# Fitting a minibinder to a phosphopantetheine-binding protein

A serine in an Asp-Ser-Leu motif, the usual attachment point for the cofactor in this family, is the landmark of the site on our target, a phosphopantetheine-binding protein. Beside it lies a patch of leucines and valines bordered by charged residues. An 88-residue minibinder faces this surface with its third and fourth helices.

Target sequence: MAEHEEVVNAVVARLRELLPDTPVDELTEDRDLRDFAAFDSLGVLELLVWLEGRFSVSIPDEELIVDNFTTVGKMADYVVARSSTAVVD

Starting binder: SVEENEREVQEALDRAKALTEEKVTVGKDELLNLIEELKARPEGAPVAVLHRLYKFVTEEIGDNISPEAWEGFSAILEEIWKILARAK

All structures and binding effects described here come from computation rather than experiment. Each variant is made from the best design so far, called the baseline, and compared with it. Residues belong to the binder unless marked as the target's.

## 1. Trp81Gln

Trp81Gln ranks worse than the starting design. On helix 4, the tryptophan rests against target Ser41 and Val44, whereas the glutamine variant cannot be placed reliably. Losing the broad indole surface is a plausible cause.

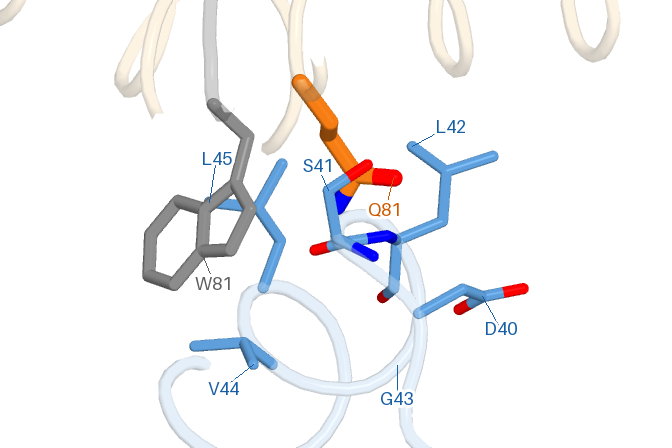
Trp81Gln, overlaid on the earlier design's pose near target Ser41 and Val44, with the old side chain gray, the new one orange and target residues blue. Throughout, dashed lines are the polar contacts of just the one model drawn; some don't hold up in repeat predictions, and the text doesn't count them.

## 2. Leu50Tyr

Leu50Tyr comes out behind in the prediction. Leu50, on helix 3, makes a hydrophobic contact with target Leu45. Tyrosine yields no dependable model of the complex, perhaps because its rigid ring fits that spot poorly.

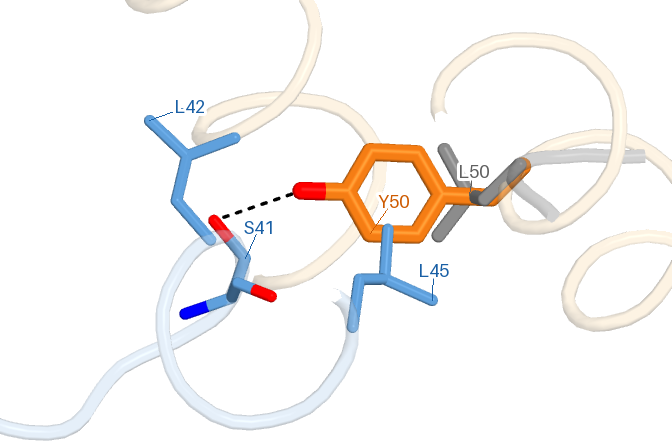
Leu50Tyr beside target Ser41, Leu42 and Leu45.

## 3. His51Thr

His51Thr is inferior by the score. The helix 3 histidine both hydrogen-bonds to target Glu52 and lies against target Leu64. Threonine is probably too short to do both, though its placement is uncertain.

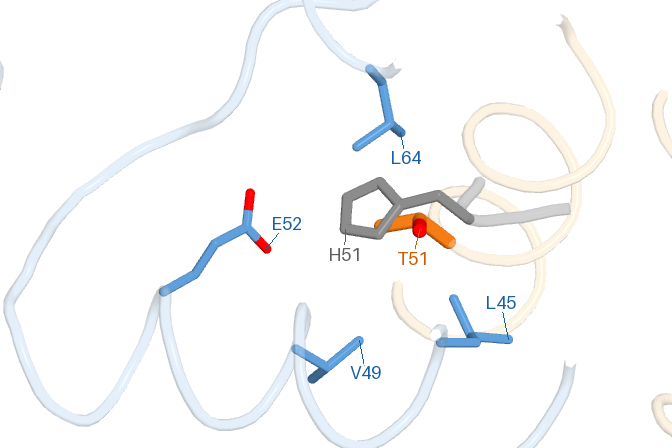
His51Thr with target Glu52 and Leu64.

## 4. Gly44Met/Val47Leu

Together, Gly44Met/Val47Leu rank far better. Loop residue 44, which has no lasting contact as glycine, now leans on target Asp61. On helix 3, Leu47 keeps valine's contact with target Leu64 and also reaches target Leu48.

Elsewhere, Arg52 settles against target Asp61 and Trp70 against target Leu42, while Glu78 comes near the like-charged target Asp40. Fuller packing may explain the gain, but this variant alone cannot divide the credit. Both substitutions enter the baseline.

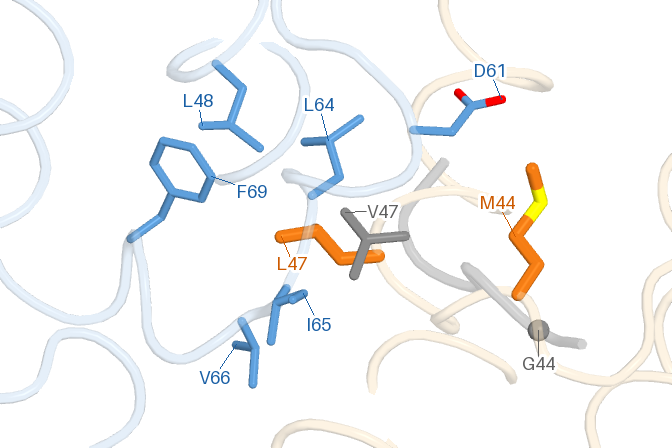
Gly44Met/Val47Leu with target Leu48, Asp61 and Leu64.

## 5. Leu50Phe

Leu50Phe is predicted to diminish binding sharply. Phenylalanine still meets target Leu45, and Leu77 even gains packing against target Leu42 and Leu45. The contacts do not explain the loss, although the earlier tyrosine result also suggests that a ring is unwelcome here.

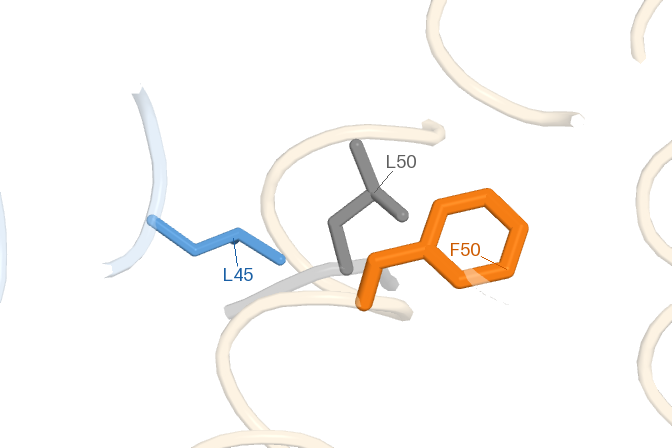
Leu50Phe next to target Leu45.

## 6. Tyr54Arg

With Tyr54Arg, the design ranks far worse. From helix 3, Tyr54 spreads across target Leu42, Leu45, Glu46 and Val49. Arginine could in principle pair with that glutamate, but no trustworthy arrangement emerges. A flexible, charged chain is probably a poor cover for this largely nonpolar patch.

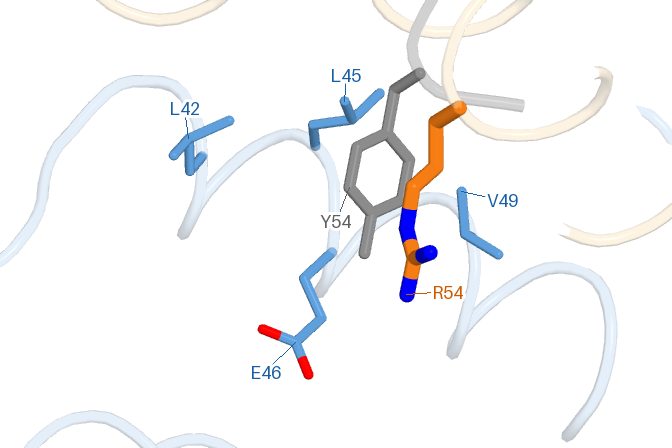
Tyr54Arg with target Leu42, Leu45, Glu46 and Val49.

## 7. Met44Arg

Met44Arg falls behind in the prediction. Methionine's packing against target Asp61 becomes a salt bridge, but Arg41 loses its own bridge to the same aspartate. The loop seems merely to exchange one ion pair for another while giving up packing.

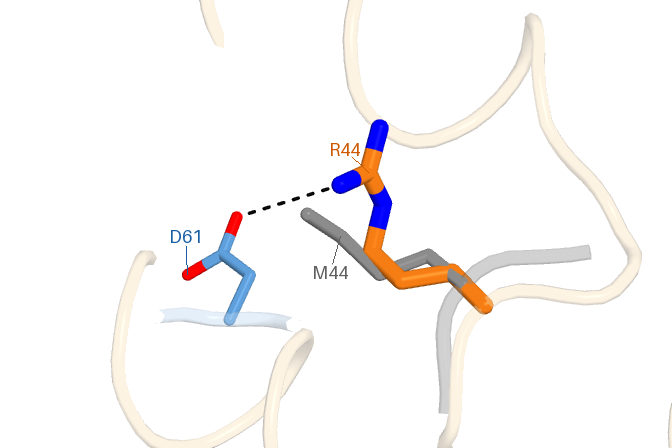
Met44Arg beside target Asp61.

## 8. Leu47Ile

By the score, Leu47Ile is far inferior. Isoleucine retains contact with target Leu48 and Leu64 and adds target Ile65, so its partners alone do not account for the drop. Branching next to the backbone may suit the helix, or the shape of this patch, less well.

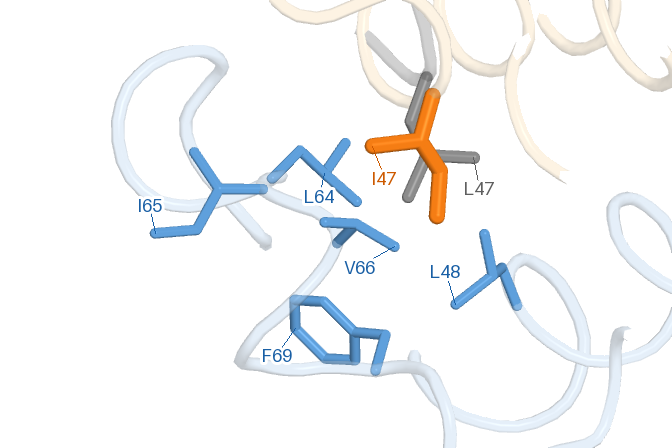
Leu47Ile among target Leu48, Leu64 and Ile65.

## 9. Glu78Gln/Ala87Leu

The pair Glu78Gln/Ala87Leu, both on helix 4, ranks worse. Glutamine removes the negative charge near target Asp40 and keeps some hydrogen bonding to target Ser41, but the bond from its own backbone is lost. Residue 87 only grazes target Arg34 in either form. Weaker bonding to the serine may matter, though neither substitution is tested alone.

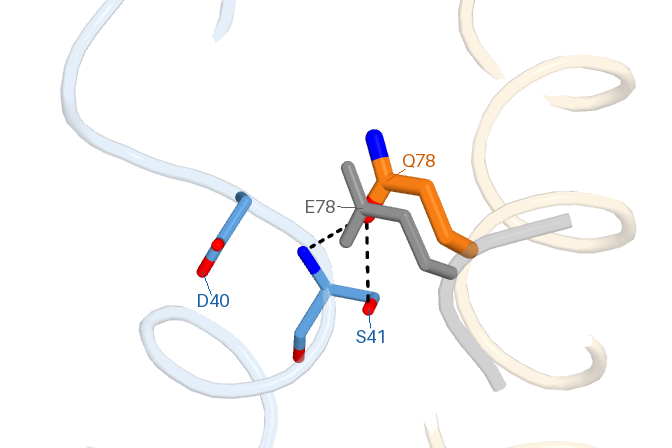
Glu78Gln with target Asp40 and Ser41.

## 10. Ala48Glu

Ala48Glu comes out far behind in the prediction. The small helix 3 alanine sits against target Asp61 and Leu64. Glutamate keeps both neighbours but puts one carboxylate beside another. Arg41 loses its salt bridge to target Asp61, and Met44 and Arg52 their packing against it, which points to charge repulsion.

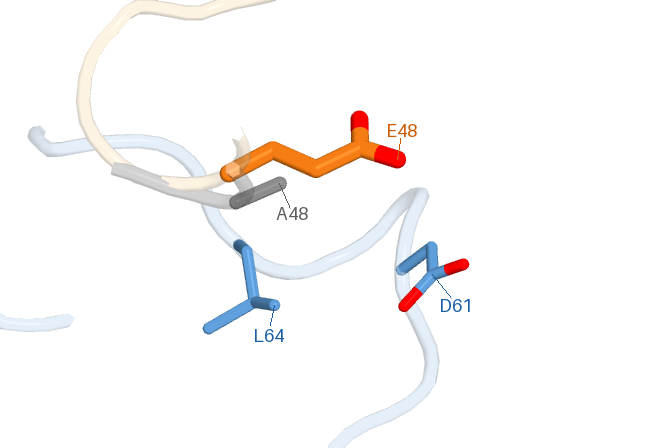
Ala48Glu beside target Asp61 and Leu64.

## 11. Leu77His

Predicted binding is greatly diminished by Leu77His. Leu77, on helix 4, brushes target Ser41, Leu42 and Leu45, while histidine presses on Leu45 alone. The cost may lie in placing a polar imidazole against a hydrophobic surface.

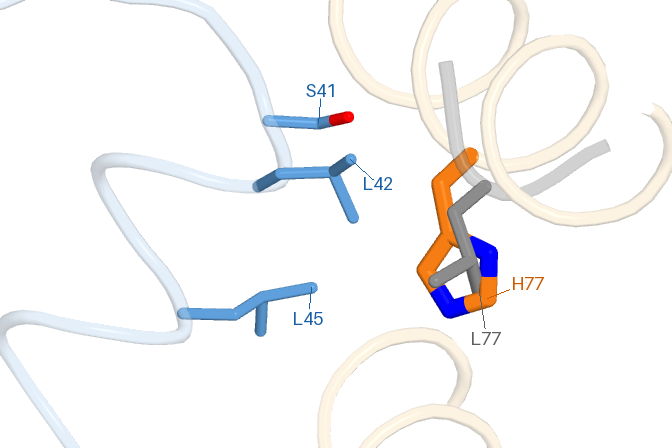
Leu77His with target Ser41, Leu42 and Leu45.

## 12. Trp70Ile/Glu78Asn

Trp70Ile/Glu78Asn ranks far worse. On helix 4, Trp70 covers target Leu42, whereas isoleucine finds no stable partner. Asn78, like glutamine before it, sheds the charge near target Asp40 but loses the hydrogen bond from its backbone to target Ser41. Either substitution, or both, could be responsible.

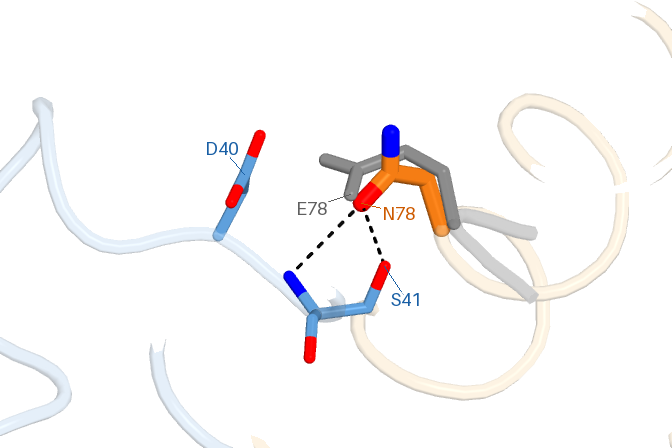
Glu78Asn with target Asp40 and Ser41.

## 13. Leu50Tyr

Leu50Tyr, now made in the baseline carrying Met44 and Leu47, is far inferior by the score. Contact with target Leu45 persists and Leu77 packs against target Leu42. However, Glu78 loses a hydrogen bond to target Ser41, and Trp81 one to the backbone of target Phe39. The bulkier ring may disturb how helix 4 sits.

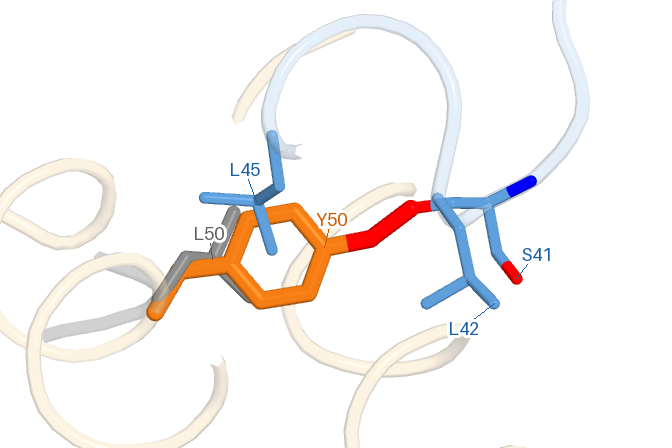
Leu50Tyr near target Ser41, Leu42 and Leu45.

## 14. Tyr54Val

The prediction puts Tyr54Val far behind. Valine still touches target Leu45 and Glu46 but misses target Leu42 and Val49. Despite some new contacts nearby, Leu47 lets go of target Leu48, and Met44 and Arg52 stop packing against target Asp61. Taken with the arginine result, this suggests that position 54 needs a broad, uncharged side chain.

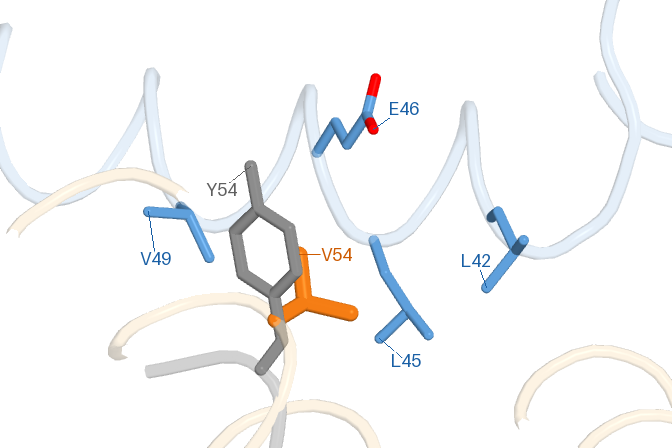
Tyr54Val with target Leu42, Leu45, Glu46 and Val49.

## 15. Ala85Leu

Ala85Leu is predicted to boost binding. Near the end of helix 4, alanine hardly reaches target Arg34, while leucine lies against it. Arginine has a hydrocarbon stem that can accept nonpolar packing, and the new contact apparently outweighs a lost hydrogen bond from the Leu84 backbone to the same residue. Leu85 joins the baseline.

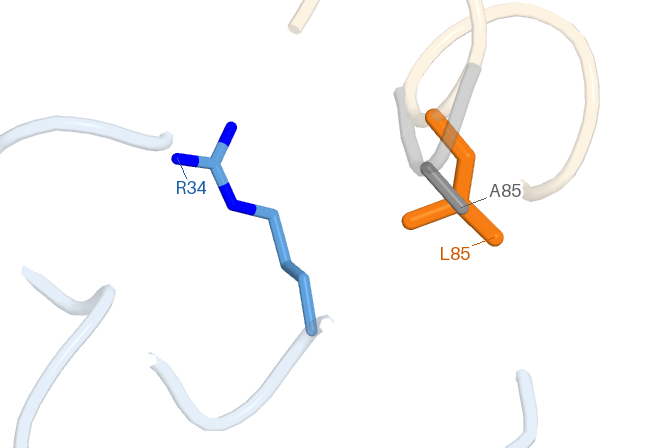
Ala85Leu beside target Arg34.

## 16. Leu84Ala

Leu84Ala ranks about level with the baseline. Shortening this helix 4 side chain leaves only a glancing contact with target Val66, but Trp81 now meets that valine and may compensate. Leu47 also gains target Ile65, while Arg52 loses packing against target Asp61. The baseline keeps Leu84.

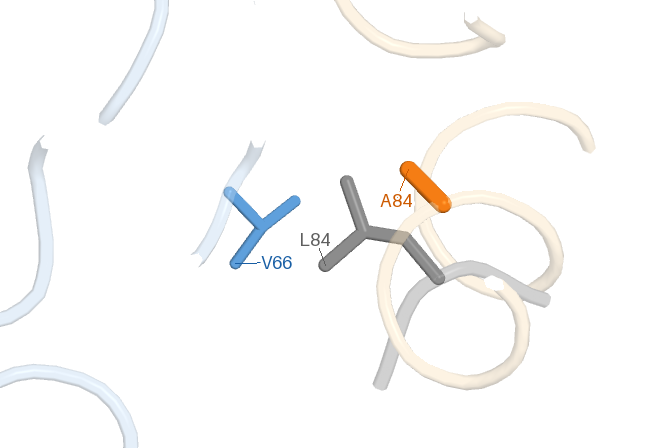
Leu84Ala next to target Val66.

## 17. Leu47Val

Leu47Val, a return to the starting residue, ranks far worse. Valine holds target Leu64 but trades target Leu48 for Ile65. Because Met44 remains, this variant shows that Leu47 matters in its own right. Valine and isoleucine both branch at the beta carbon and both fare badly, so leucine's shape is the likely advantage.

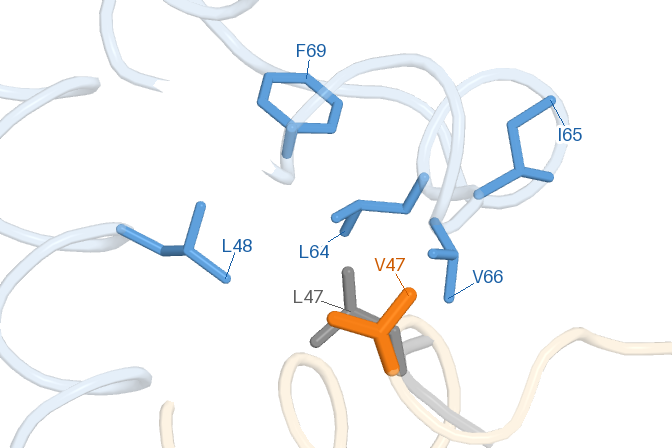
Leu47Val among target Leu48, Leu64 and Ile65.

## 18. Leu77Tyr

Leu77Tyr leaves predicted binding essentially unchanged. Tyrosine firms up the light contacts with target Leu42 and Leu45, and the Leu84 backbone regains its bond to target Arg34, but Tyr54 loses target Glu46. These changes may cancel. Tyrosine's larger nonpolar face could explain why it is tolerated where histidine is not. Leu77 stays.

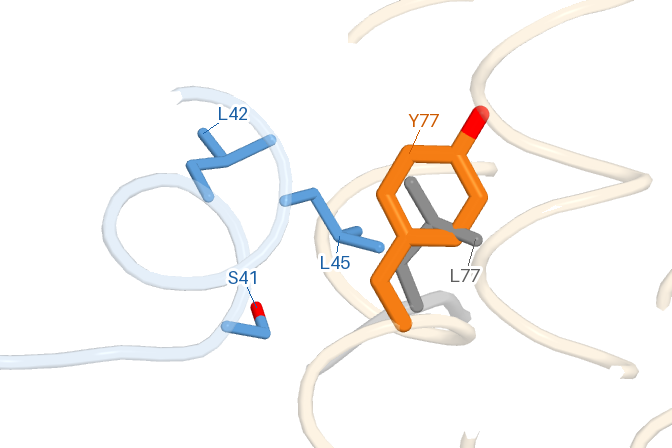
Leu77Tyr with target Ser41, Leu42 and Leu45.

## 19. Lys88Ser

Lys88Ser comes out ahead in the prediction. The C-terminal lysine forms a salt bridge with target Asp32 but also lies against the positively charged target Arg34. Serine gives up the bridge and hydrogen-bonds to the arginine, which probably prefers a neutral partner to another cation. Ser88 is carried forward.

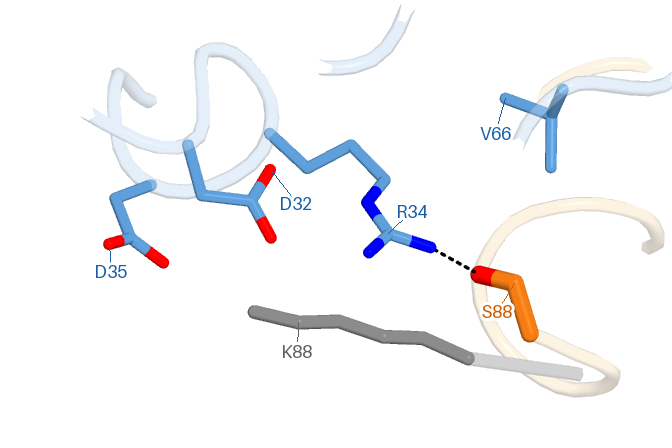
Lys88Ser with target Asp32 and Arg34.

## The resulting design

The best design overall carries Gly44Met/Val47Leu/Ala85Leu/Lys88Ser. It ranks far better than the start, and its interface is modelled with confidence.

Final binder: SVEENEREVQEALDRAKALTEEKVTVGKDELLNLIEELKARPEMAPLAVLHRLYKFVTEEIGDNISPEAWEGFSAILEEIWKILLRAS

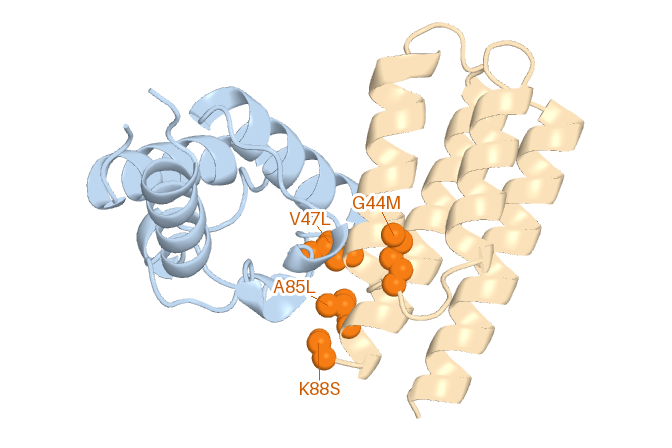
The whole final complex, with the target pale blue, the binder pale orange and side chains that differ from the start as orange spheres.

## What this target wants from a binder

On helix 3, the predictions favor closely fitted hydrophobic side chains: leucine at 47 against target Leu48, Leu64 and Val66, leucine at 50 against target Leu45, and tyrosine at 54 spanning target Leu42 to Val49. At the acidic rim, the preferred design pairs His51 and Lys55 with target Glu52, and surrounds target Asp61 with Arg52, a small Ala48 and Met44.

On helix 4, they favor tryptophan at 81 over target Ser41 and Val44. They also favor keeping Trp70 on target Leu42 and Glu78 bonded to target Ser41, although these two are changed only in double substitutions. Target Arg34 is best met by leucine at 85 and a small, neutral hydrogen-bonding residue at 88. There is some latitude for tyrosine at 77 or alanine at 84.

The predictions argue against beta-branched residues at 47, aromatic rings at 50, negative charge at 48, arginine at 44 or 54, histidine at 77, and smaller side chains at 51, 54 or 81. An added contact or salt bridge is not enough by itself, and has to be weighed against its fit and whatever it displaces.